Mutations in an antibody Fv against UPF0297 protein AN477_23500

The target is UPF0297 protein AN477_23500 from Alicyclobacillus: MVNFDHTMRYEAKSENEAAKKAFQLAYRALSEKGYNPVYQIAGYLISGDPAYITNHLDARNTIRRIERDELIEELVRAYAEQHGQNSRG

Starting Fv (chains numbered sequentially; H: marks heavy, L: light, and target residues have no prefix): VH: QVQLQQSGPRLVRPSQTLSLTCAISGDSITSSGLHWSWIRQSPSRGLEWLGRTLYADRWSNYYAVSVKSRITVNPDTSRNQFTLQLNSVTPEDTALYYCARLRLEDDIPEFFDYWGQGTLVTVSS VL: QSALTQPASVSGSPGQSITISCTGTSSDVRYFNKVSWYQQHPDKAPKVLLYDNSKRASGVSSRFSGSKSGNTASLTISGLQAEDQADYHCSSIAAPLSDVFGGGTKLTVL

Modelled complex:
Amino acid sequence: MVNFDHTMRYEAKSENEAAKKAFQLAYRALSEKGYNPVYQIAGYLISGDPAYITNHLDARNTIRRIERDELIEELVRAYAEQHGQNSRG
Amino acid sequence: QVQLQQSGPRLVRPSQTLSLTCAISGDSITSSGLHWSWIRQSPSRGLEWLGRTLYADRWSNYYAVSVKSRITVNPDTSRNQFTLQLNSVTPEDTALYYCARLRLEDDIPEFFDYWGQGTLVTVSS
Amino acid sequence: QSALTQPASVSGSPGQSITISCTGTSSDVRYFNKVSWYQQHPDKAPKVLLYDNSKRASGVSSRFSGSKSGNTASLTISGLQAEDQADYHCSSIAAPLSDVFGGGTKLTVL
Repeated sequence: MVNFDHTMRYEAKSENEAAKKAFQLAYRALSEKGYNPVYQIAGYLISGDPAYITNHLDARNTIRRIERDELIEELVRAYAEQHGQNSRG
Repeated sequence: QVQLQQSGPRLVRPSQTLSLTCAISGDSITSSGLHWSWIRQSPSRGLEWLGRTLYADRWSNYYAVSVKSRITVNPDTSRNQFTLQLNSVTPEDTALYYCARLRLEDDIPEFFDYWGQGTLVTVSS
Repeated sequence: QSALTQPASVSGSPGQSITISCTGTSSDVRYFNKVSWYQQHPDKAPKVLLYDNSKRASGVSSRFSGSKSGNTASLTISGLQAEDQADYHCSSIAAPLSDVFGGGTKLTVL
């Protein structure tokens, strides 16, 4: 029988696909409009002001559908998996 | 027609609080995509951004590091105005103070399009 | 000291072209882009001339133009006129939620 802890770890490590796609779209849309995407996305996450994310490609509305704490959690999860906790290697 | 009208004392003693008001007409302080800023100017430092206030579901404030420990910007929705408070002033805070509106371009804030008339504040004994 | 570096003064004769530079070399300027330029006549508030490095604000003469390359932005005024005599300031987004200005340039029209 598959270990319940093993199953729970896989489920807990699931990516937030909506957050991932929202970040990818915002990054692309901001780059196409000539902004620094990292600075604009950071500004949004810090302030909560959606004016930091362009309307281009509907990026503003797309990222607004996701709570900022969920967006931040996905960033922390993704960074940790890439830089030392990724057992899939 | 958008206008920013400043008011407040022009002489402040060292260690006291500098307090200025910027009244907005022709626009709402809660308008989406607008940030409301204080900027000062002195011969030695030129223009210096001090901070901003903005409304997005709630009020948020952001301040320049150089004044962060001493500054507060307070919006007043009912009077359509915002104030600057700068605590513990010294003669180095003597400057011409402006309020200004930071306008969005391509839906992102990029430049200061409306400025108040300026208030010269002298900090002296 | 200002986060953005501008020359203290420049001069030119009527009809000439001049260029004012704005350089983002301070460590406090983590991002130098979306430069705006302001004209300030004596005893007046600044007035925006250019934004987004090169776009003219409404009602601004095509004699004013701007560019940016790397860490240096430039304001060029062609066909100088007496009323162009003023102080000129650049501004940039330096970091998230933070704005910076240059020290200002006094333009004298001889």

All structures, and all verdicts on whether a mutation helps or harms binding, are computed rather than measured.

1. H:Leu54Gln/L:Tyr31Ser replaces a CDR-H2 leucine lying against Asp49 and a CDR-L1 tyrosine that touches Asn36 and Tyr39 and hydrogen-bonds to the Asn36 backbone. The mutant is predicted to be deleterious, so the starting design remains the reference. No reliable pose emerges, but the loss of aromatic packing is a plausible cause.

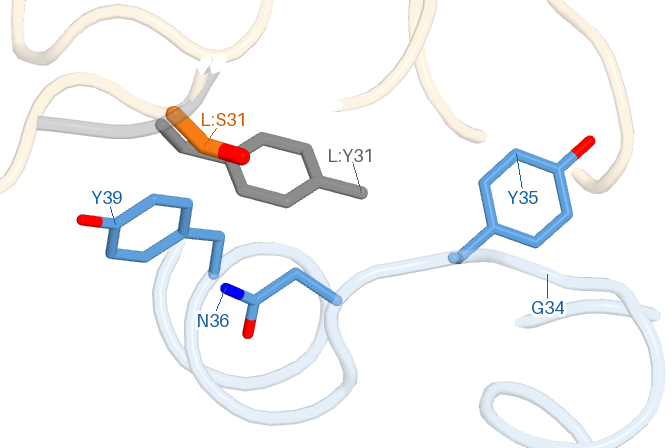
L:Tyr31Ser, with the old side chain gray, the new one orange, and target residues Gly34, Tyr35, Asn36 and Tyr39 blue. In every panel, a dashed line is a polar contact in that particular model; the discussion ignores those that don't recur across predictions.

2. H:Arg58Tyr/H:Asp106Tyr/H:Asp107Glu/L:Leu97Ser alters, respectively, an arginine near Arg68, an aspartate grazing Lys33 and Thr54, another whose backbone bonds to Arg60, and a leucine against Ile46, Ser47 and Tyr52. The modelled interaction gets much weaker, and the set is dropped. The mutant cannot be placed with confidence, and no single mutation can be blamed.

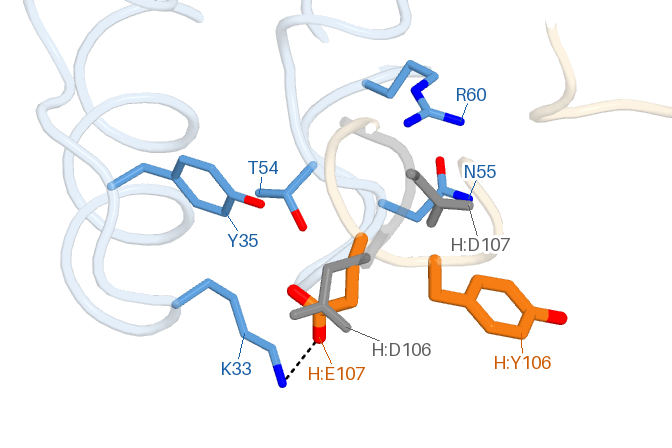
H:Asp106Tyr/H:Asp107Glu beside Lys33, Thr54 and Arg60.

3. H:Asp107Ala/H:Pro109Ala changes two CDR-H3 residues: the aspartate whose backbone bonds to Arg60 and a proline resting on Ala51. The pair is predicted to be beneficial and enters the reference. H:Ala107 nestles against Tyr35 and Thr54, its backbone bonding to Tyr35 and the Ala51 backbone, while H:Ala109 only brushes Tyr35. H:Glu110 gains a hydrogen bond to Tyr52, and L:Lys34 loses one to the Lys33 backbone. Together the alanines probably let the loop settle closer.

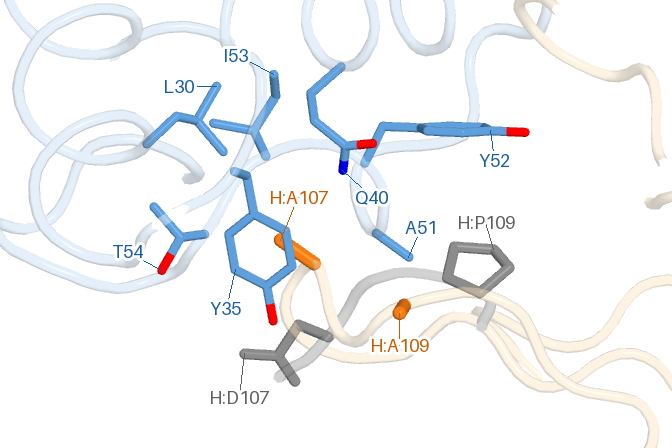
H:Asp107Ala/H:Pro109Ala with Tyr35, Ala51 and Thr54.

4. H:Arg52Tyr replaces a CDR-H2 arginine hydrogen-bonded to the target's Tyr52. The modelled interaction gets weaker, so arginine stays. The new ring scarcely reaches Tyr52, H:Glu110 loses its bond there, and H:Leu54 leaves Ser47. A rigid ring apparently cannot mimic the long, flexible donor.

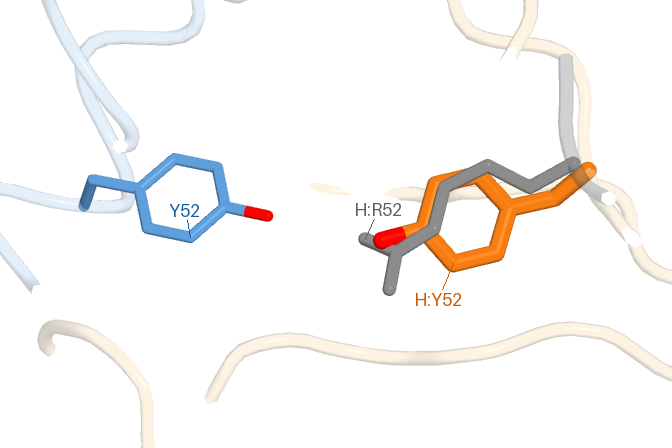
H:Arg52Tyr next to target Tyr52.

5. H:His35Lys/H:Leu104Val/H:Asp106Trp/H:Ala107Trp changes a histidine that bonds to Asp49 and touches Tyr52, a leucine on Ala51 and Tyr52, an aspartate bonded to the Asn55 backbone, and the alanine against Tyr35 and Thr54. The combination is predicted to be strongly deleterious and is discarded. Its pose is uncertain, though two tryptophans may well overcrowd CDR-H3.

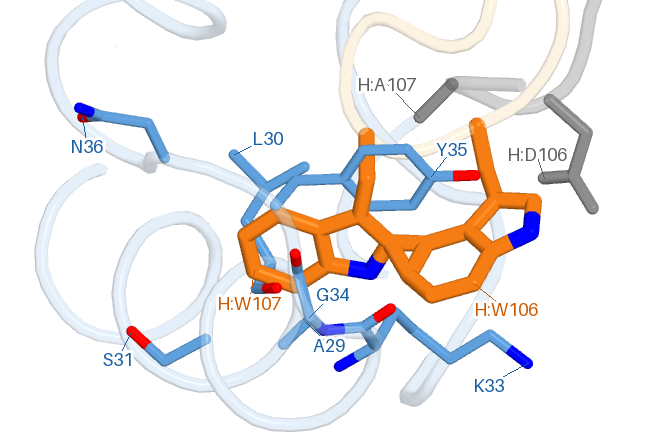
H:Asp106Trp/H:Ala107Trp near Leu30, Lys33 and Tyr35.

6. H:Ala56His/H:Ala107Ser swaps one alanine on Gly48 and Asp49 and another contacting Tyr35, Ala51 and Thr54. The modelled interaction weakens, and the reference stands. H:His56 adds a bond to the Gly48 backbone and reaches Pro50, but H:Ser107 keeps only Thr54. Its lost packing and backbone bonds may outweigh those gains.

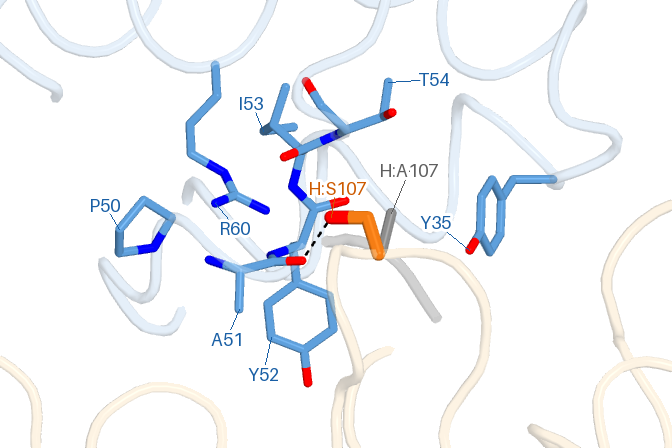
H:Ala107Ser among Tyr35, Ala51 and Thr54.

7. H:Glu110Leu/L:Asn33Gln replaces the glutamate bonded to Tyr52 and a CDR-L1 asparagine skimming Gly34 and Asn36. The pair is predicted to be neutral and is not kept. H:Leu110 makes no lasting contact, whereas L:Gln33 bonds to the Asn36 backbone and the L:Pro96 backbone bonds to Tyr52. Gains and losses seem to cancel.

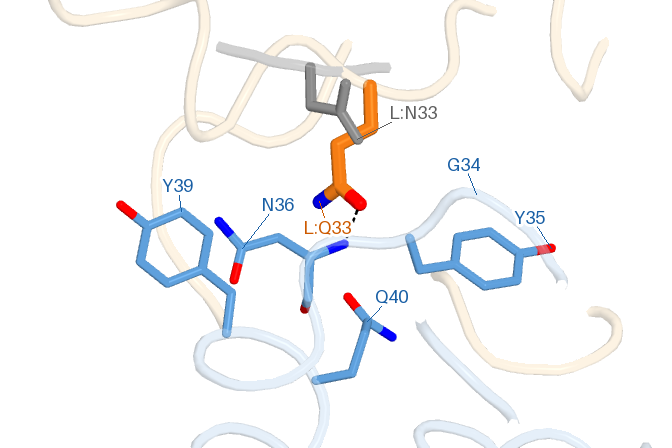
L:Asn33Gln with Gly34, Asn36 and Tyr39.

8. H:Ala107Tyr changes only the alanine that meets Tyr35, Ala51 and Thr54. It is predicted to be deleterious, and alanine is retained. The tyrosine lies against Lys33 and Tyr35 and keeps the backbone bond to Tyr35, but loses Thr54 and the pairing with Ala51. Its bulk probably holds the loop away.

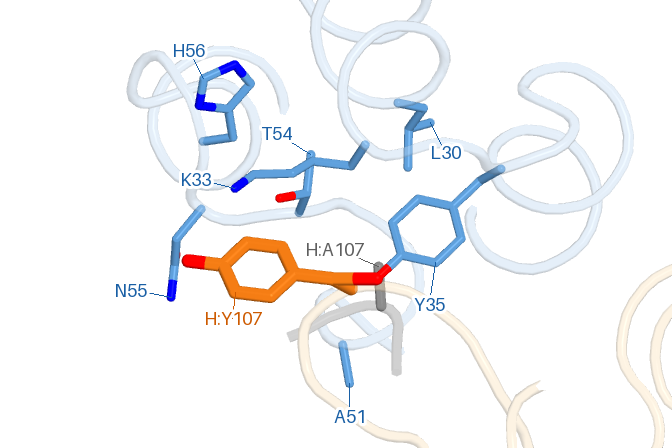
H:Ala107Tyr beside Lys33, Tyr35, Ala51 and Thr54.

9. H:Ile108Gly removes a CDR-H3 side chain that only grazes Tyr35. The modelled interaction gets stronger, making this the reference. Glycine itself hardly contacts Tyr35 and Gln40, but H:Asp106 forms a salt bridge with Lys33 and L:Leu97 reaches Gly43. The bonds from the H:Ala107 backbone to Tyr35 and from H:Glu110 to Tyr52 disappear. Added flexibility likely lets neighbouring residues find better positions.

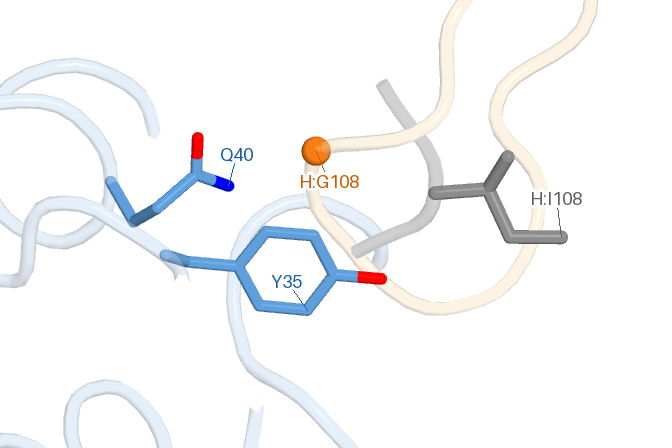
H:Ile108Gly near Tyr35 and Gln40.

10. L:Asp52Tyr alters a CDR-L2 aspartate in marginal contact with Tyr35. The modelled interaction is essentially unchanged, and the reference holds. The tyrosine leans on Tyr35 and bonds to the Lys33 backbone, while L:Leu97 loses Gly43. The contacts do not clearly explain the lack of benefit.

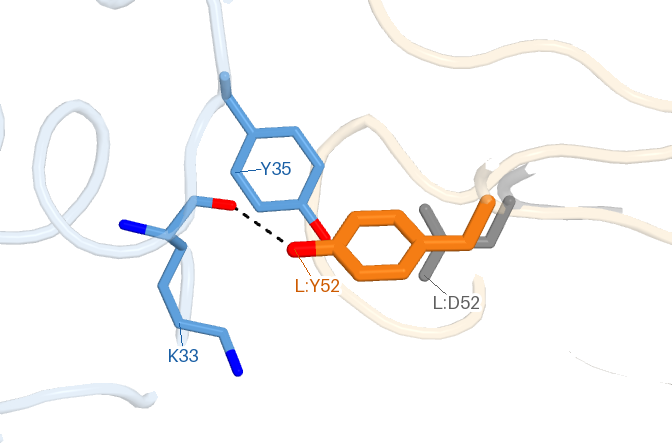
L:Asp52Tyr with Lys33 and Tyr35.

11. L:Ile93Pro replaces a CDR-L3 isoleucine with no consistent target contact. It is predicted to be beneficial and is carried forward. Proline sits against Tyr39, presumably offering the aromatic ring a compact nonpolar surface and perhaps stiffening the loop.

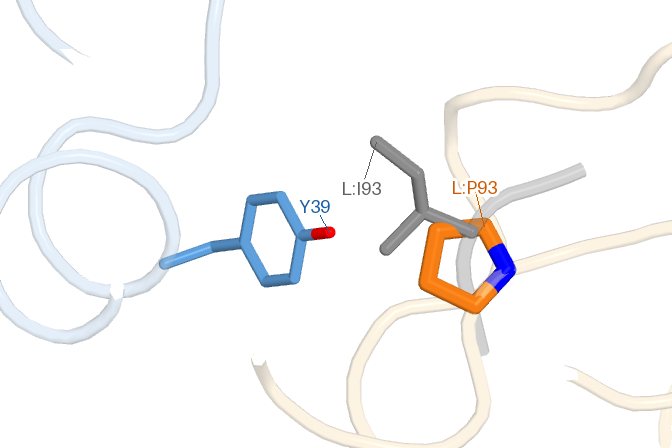
L:Ile93Pro beside Tyr39.

12. H:His35Leu replaces the CDR-H1 histidine that bonds to Asp49 and rests on Tyr52. The modelled interaction gets weaker, so histidine stays. Leucine barely meets Tyr52, and the bonds from H:Arg52 to Tyr52 and from H:Glu110 to Tyr39 vanish. H:Ser32 picks up Asp49, which apparently cannot make up for a ring that both bonds and packs.

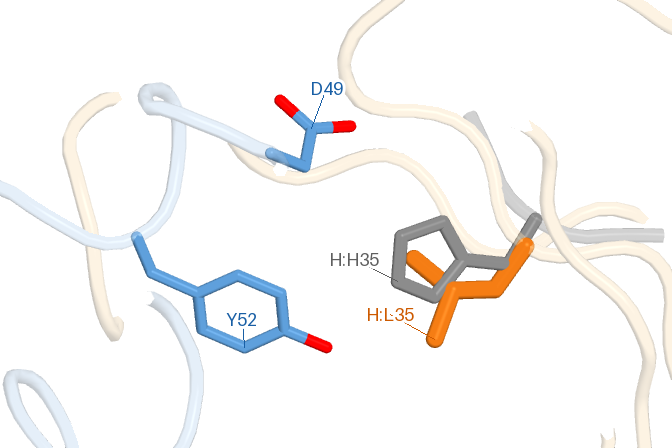
H:His35Leu with Asp49 and Tyr52.

13. H:Asp57Ser/L:Asn33Ile/L:Lys34His/L:Pro93Asn changes an aspartate without stable contacts, an asparagine brushing Asn36, a lysine brushing Tyr35 and Gln40, and the proline on Tyr39. The set is predicted to be deleterious and is dropped. L:Ile33 meets Asn36 and Tyr39, L:His34 touches Tyr35 and bonds to Gln40, and L:Asn93 bonds to Tyr39. However, H:Glu110 loses its Tyr39 bond and L:Tyr31 leaves Asn36. Giving up the proline may matter, but the contacts leave the cause open.

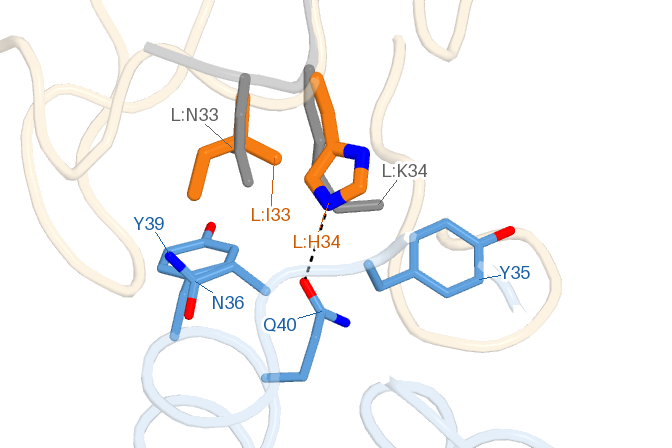
L:Asn33Ile/L:Lys34His among Tyr35, Asn36, Tyr39 and Gln40.

14. H:Ala107Phe/L:Tyr31Ile replaces the alanine, now against Tyr35, Ile53 and Thr54 with backbone bonds to Gln40 and Ala51, and the tyrosine on Asn36 and Tyr39. The modelled interaction gets far weaker, and neither mutation is kept. H:Phe107 shifts to Lys33 and Tyr35, as tyrosine does in mutant 8, and H:Asp106 loses its Thr54 bond. L:Ile31 retains only Tyr39. Crowding in CDR-H3 and reduced CDR-L1 packing probably add up.

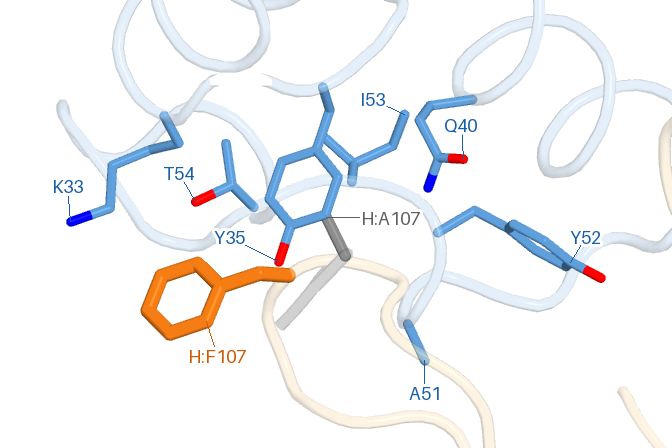
H:Ala107Phe near Lys33, Tyr35, Ala51 and Thr54.

15. H:Asp57Gly/L:Lys34Tyr/L:Asn53Val/L:Asp99Asn changes the CDR-L1 lysine skimming Tyr35 and Gln40, plus three residues without lasting contacts. The mutant is predicted to be beneficial and becomes the reference. L:Tyr34 spans Tyr35, Asn36 and Tyr39, bonding to Gln40 and the Asn36 backbone, while the other three remain unengaged. The H:Glu105 backbone gains a bond to Tyr35, and L:Pro96 reaches Ile46. The tyrosine is the likeliest contributor, although no mutant isolates it.

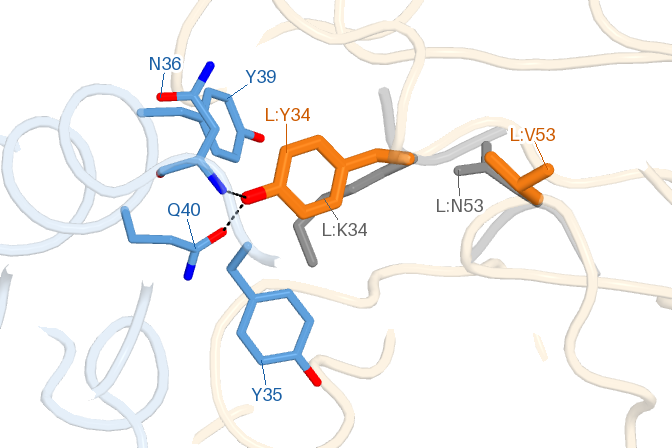
L:Lys34Tyr/L:Asn53Val with Tyr35, Asn36, Tyr39 and Gln40.

The best design overall is mutant 15, which carries H:Asp57Gly/H:Asp107Ala/H:Ile108Gly/H:Pro109Ala and L:Lys34Tyr/L:Asn53Val/L:Ile93Pro/L:Asp99Asn. Its modelled interaction is far stronger than the starting design's, and its interface is predicted with confidence.

Final Fv: VH: QVQLQQSGPRLVRPSQTLSLTCAISGDSITSSGLHWSWIRQSPSRGLEWLGRTLYAGRWSNYYAVSVKSRITVNPDTSRNQFTLQLNSVTPEDTALYYCARLRLEDAGAEFFDYWGQGTLVTVSS VL: QSALTQPASVSGSPGQSITISCTGTSSDVRYFNYVSWYQQHPDKAPKVLLYDVSKRASGVSSRFSGSKSGNTASLTISGLQAEDQADYHCSSPAAPLSNVFGGGTKLTVL

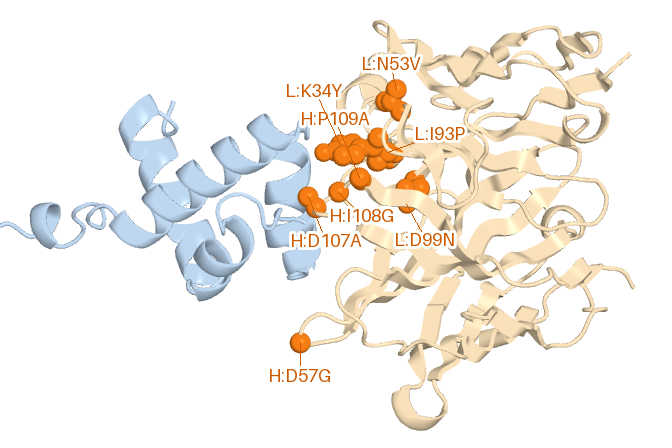
The final complex, with the target pale blue, the binder pale orange and side chains that differ from the start as orange spheres.

The predictions favor a binder that engages three target tyrosines: Tyr35, Tyr39 and Tyr52. Near Tyr35 they prefer small CDR-H3 residues, with H:Ala107 close enough to pair its backbone with Ala51, glycine next to it, and H:Asp106 bridging to Lys33. Around Tyr39 they favor ring side chains: L:Tyr31, L:Tyr34, L:Pro93 and L:Pro96. At Asp49 and Tyr52 they support keeping the polar H:His35 and H:Arg52, with H:Leu104 and L:Leu97 supplying nonpolar packing. They disfavor aromatics in place of H:Ala107, leucine for H:His35 and tyrosine for H:Arg52. Extra hydrogen bonds alone are a poor guide, since several mutants gain them with no predicted benefit.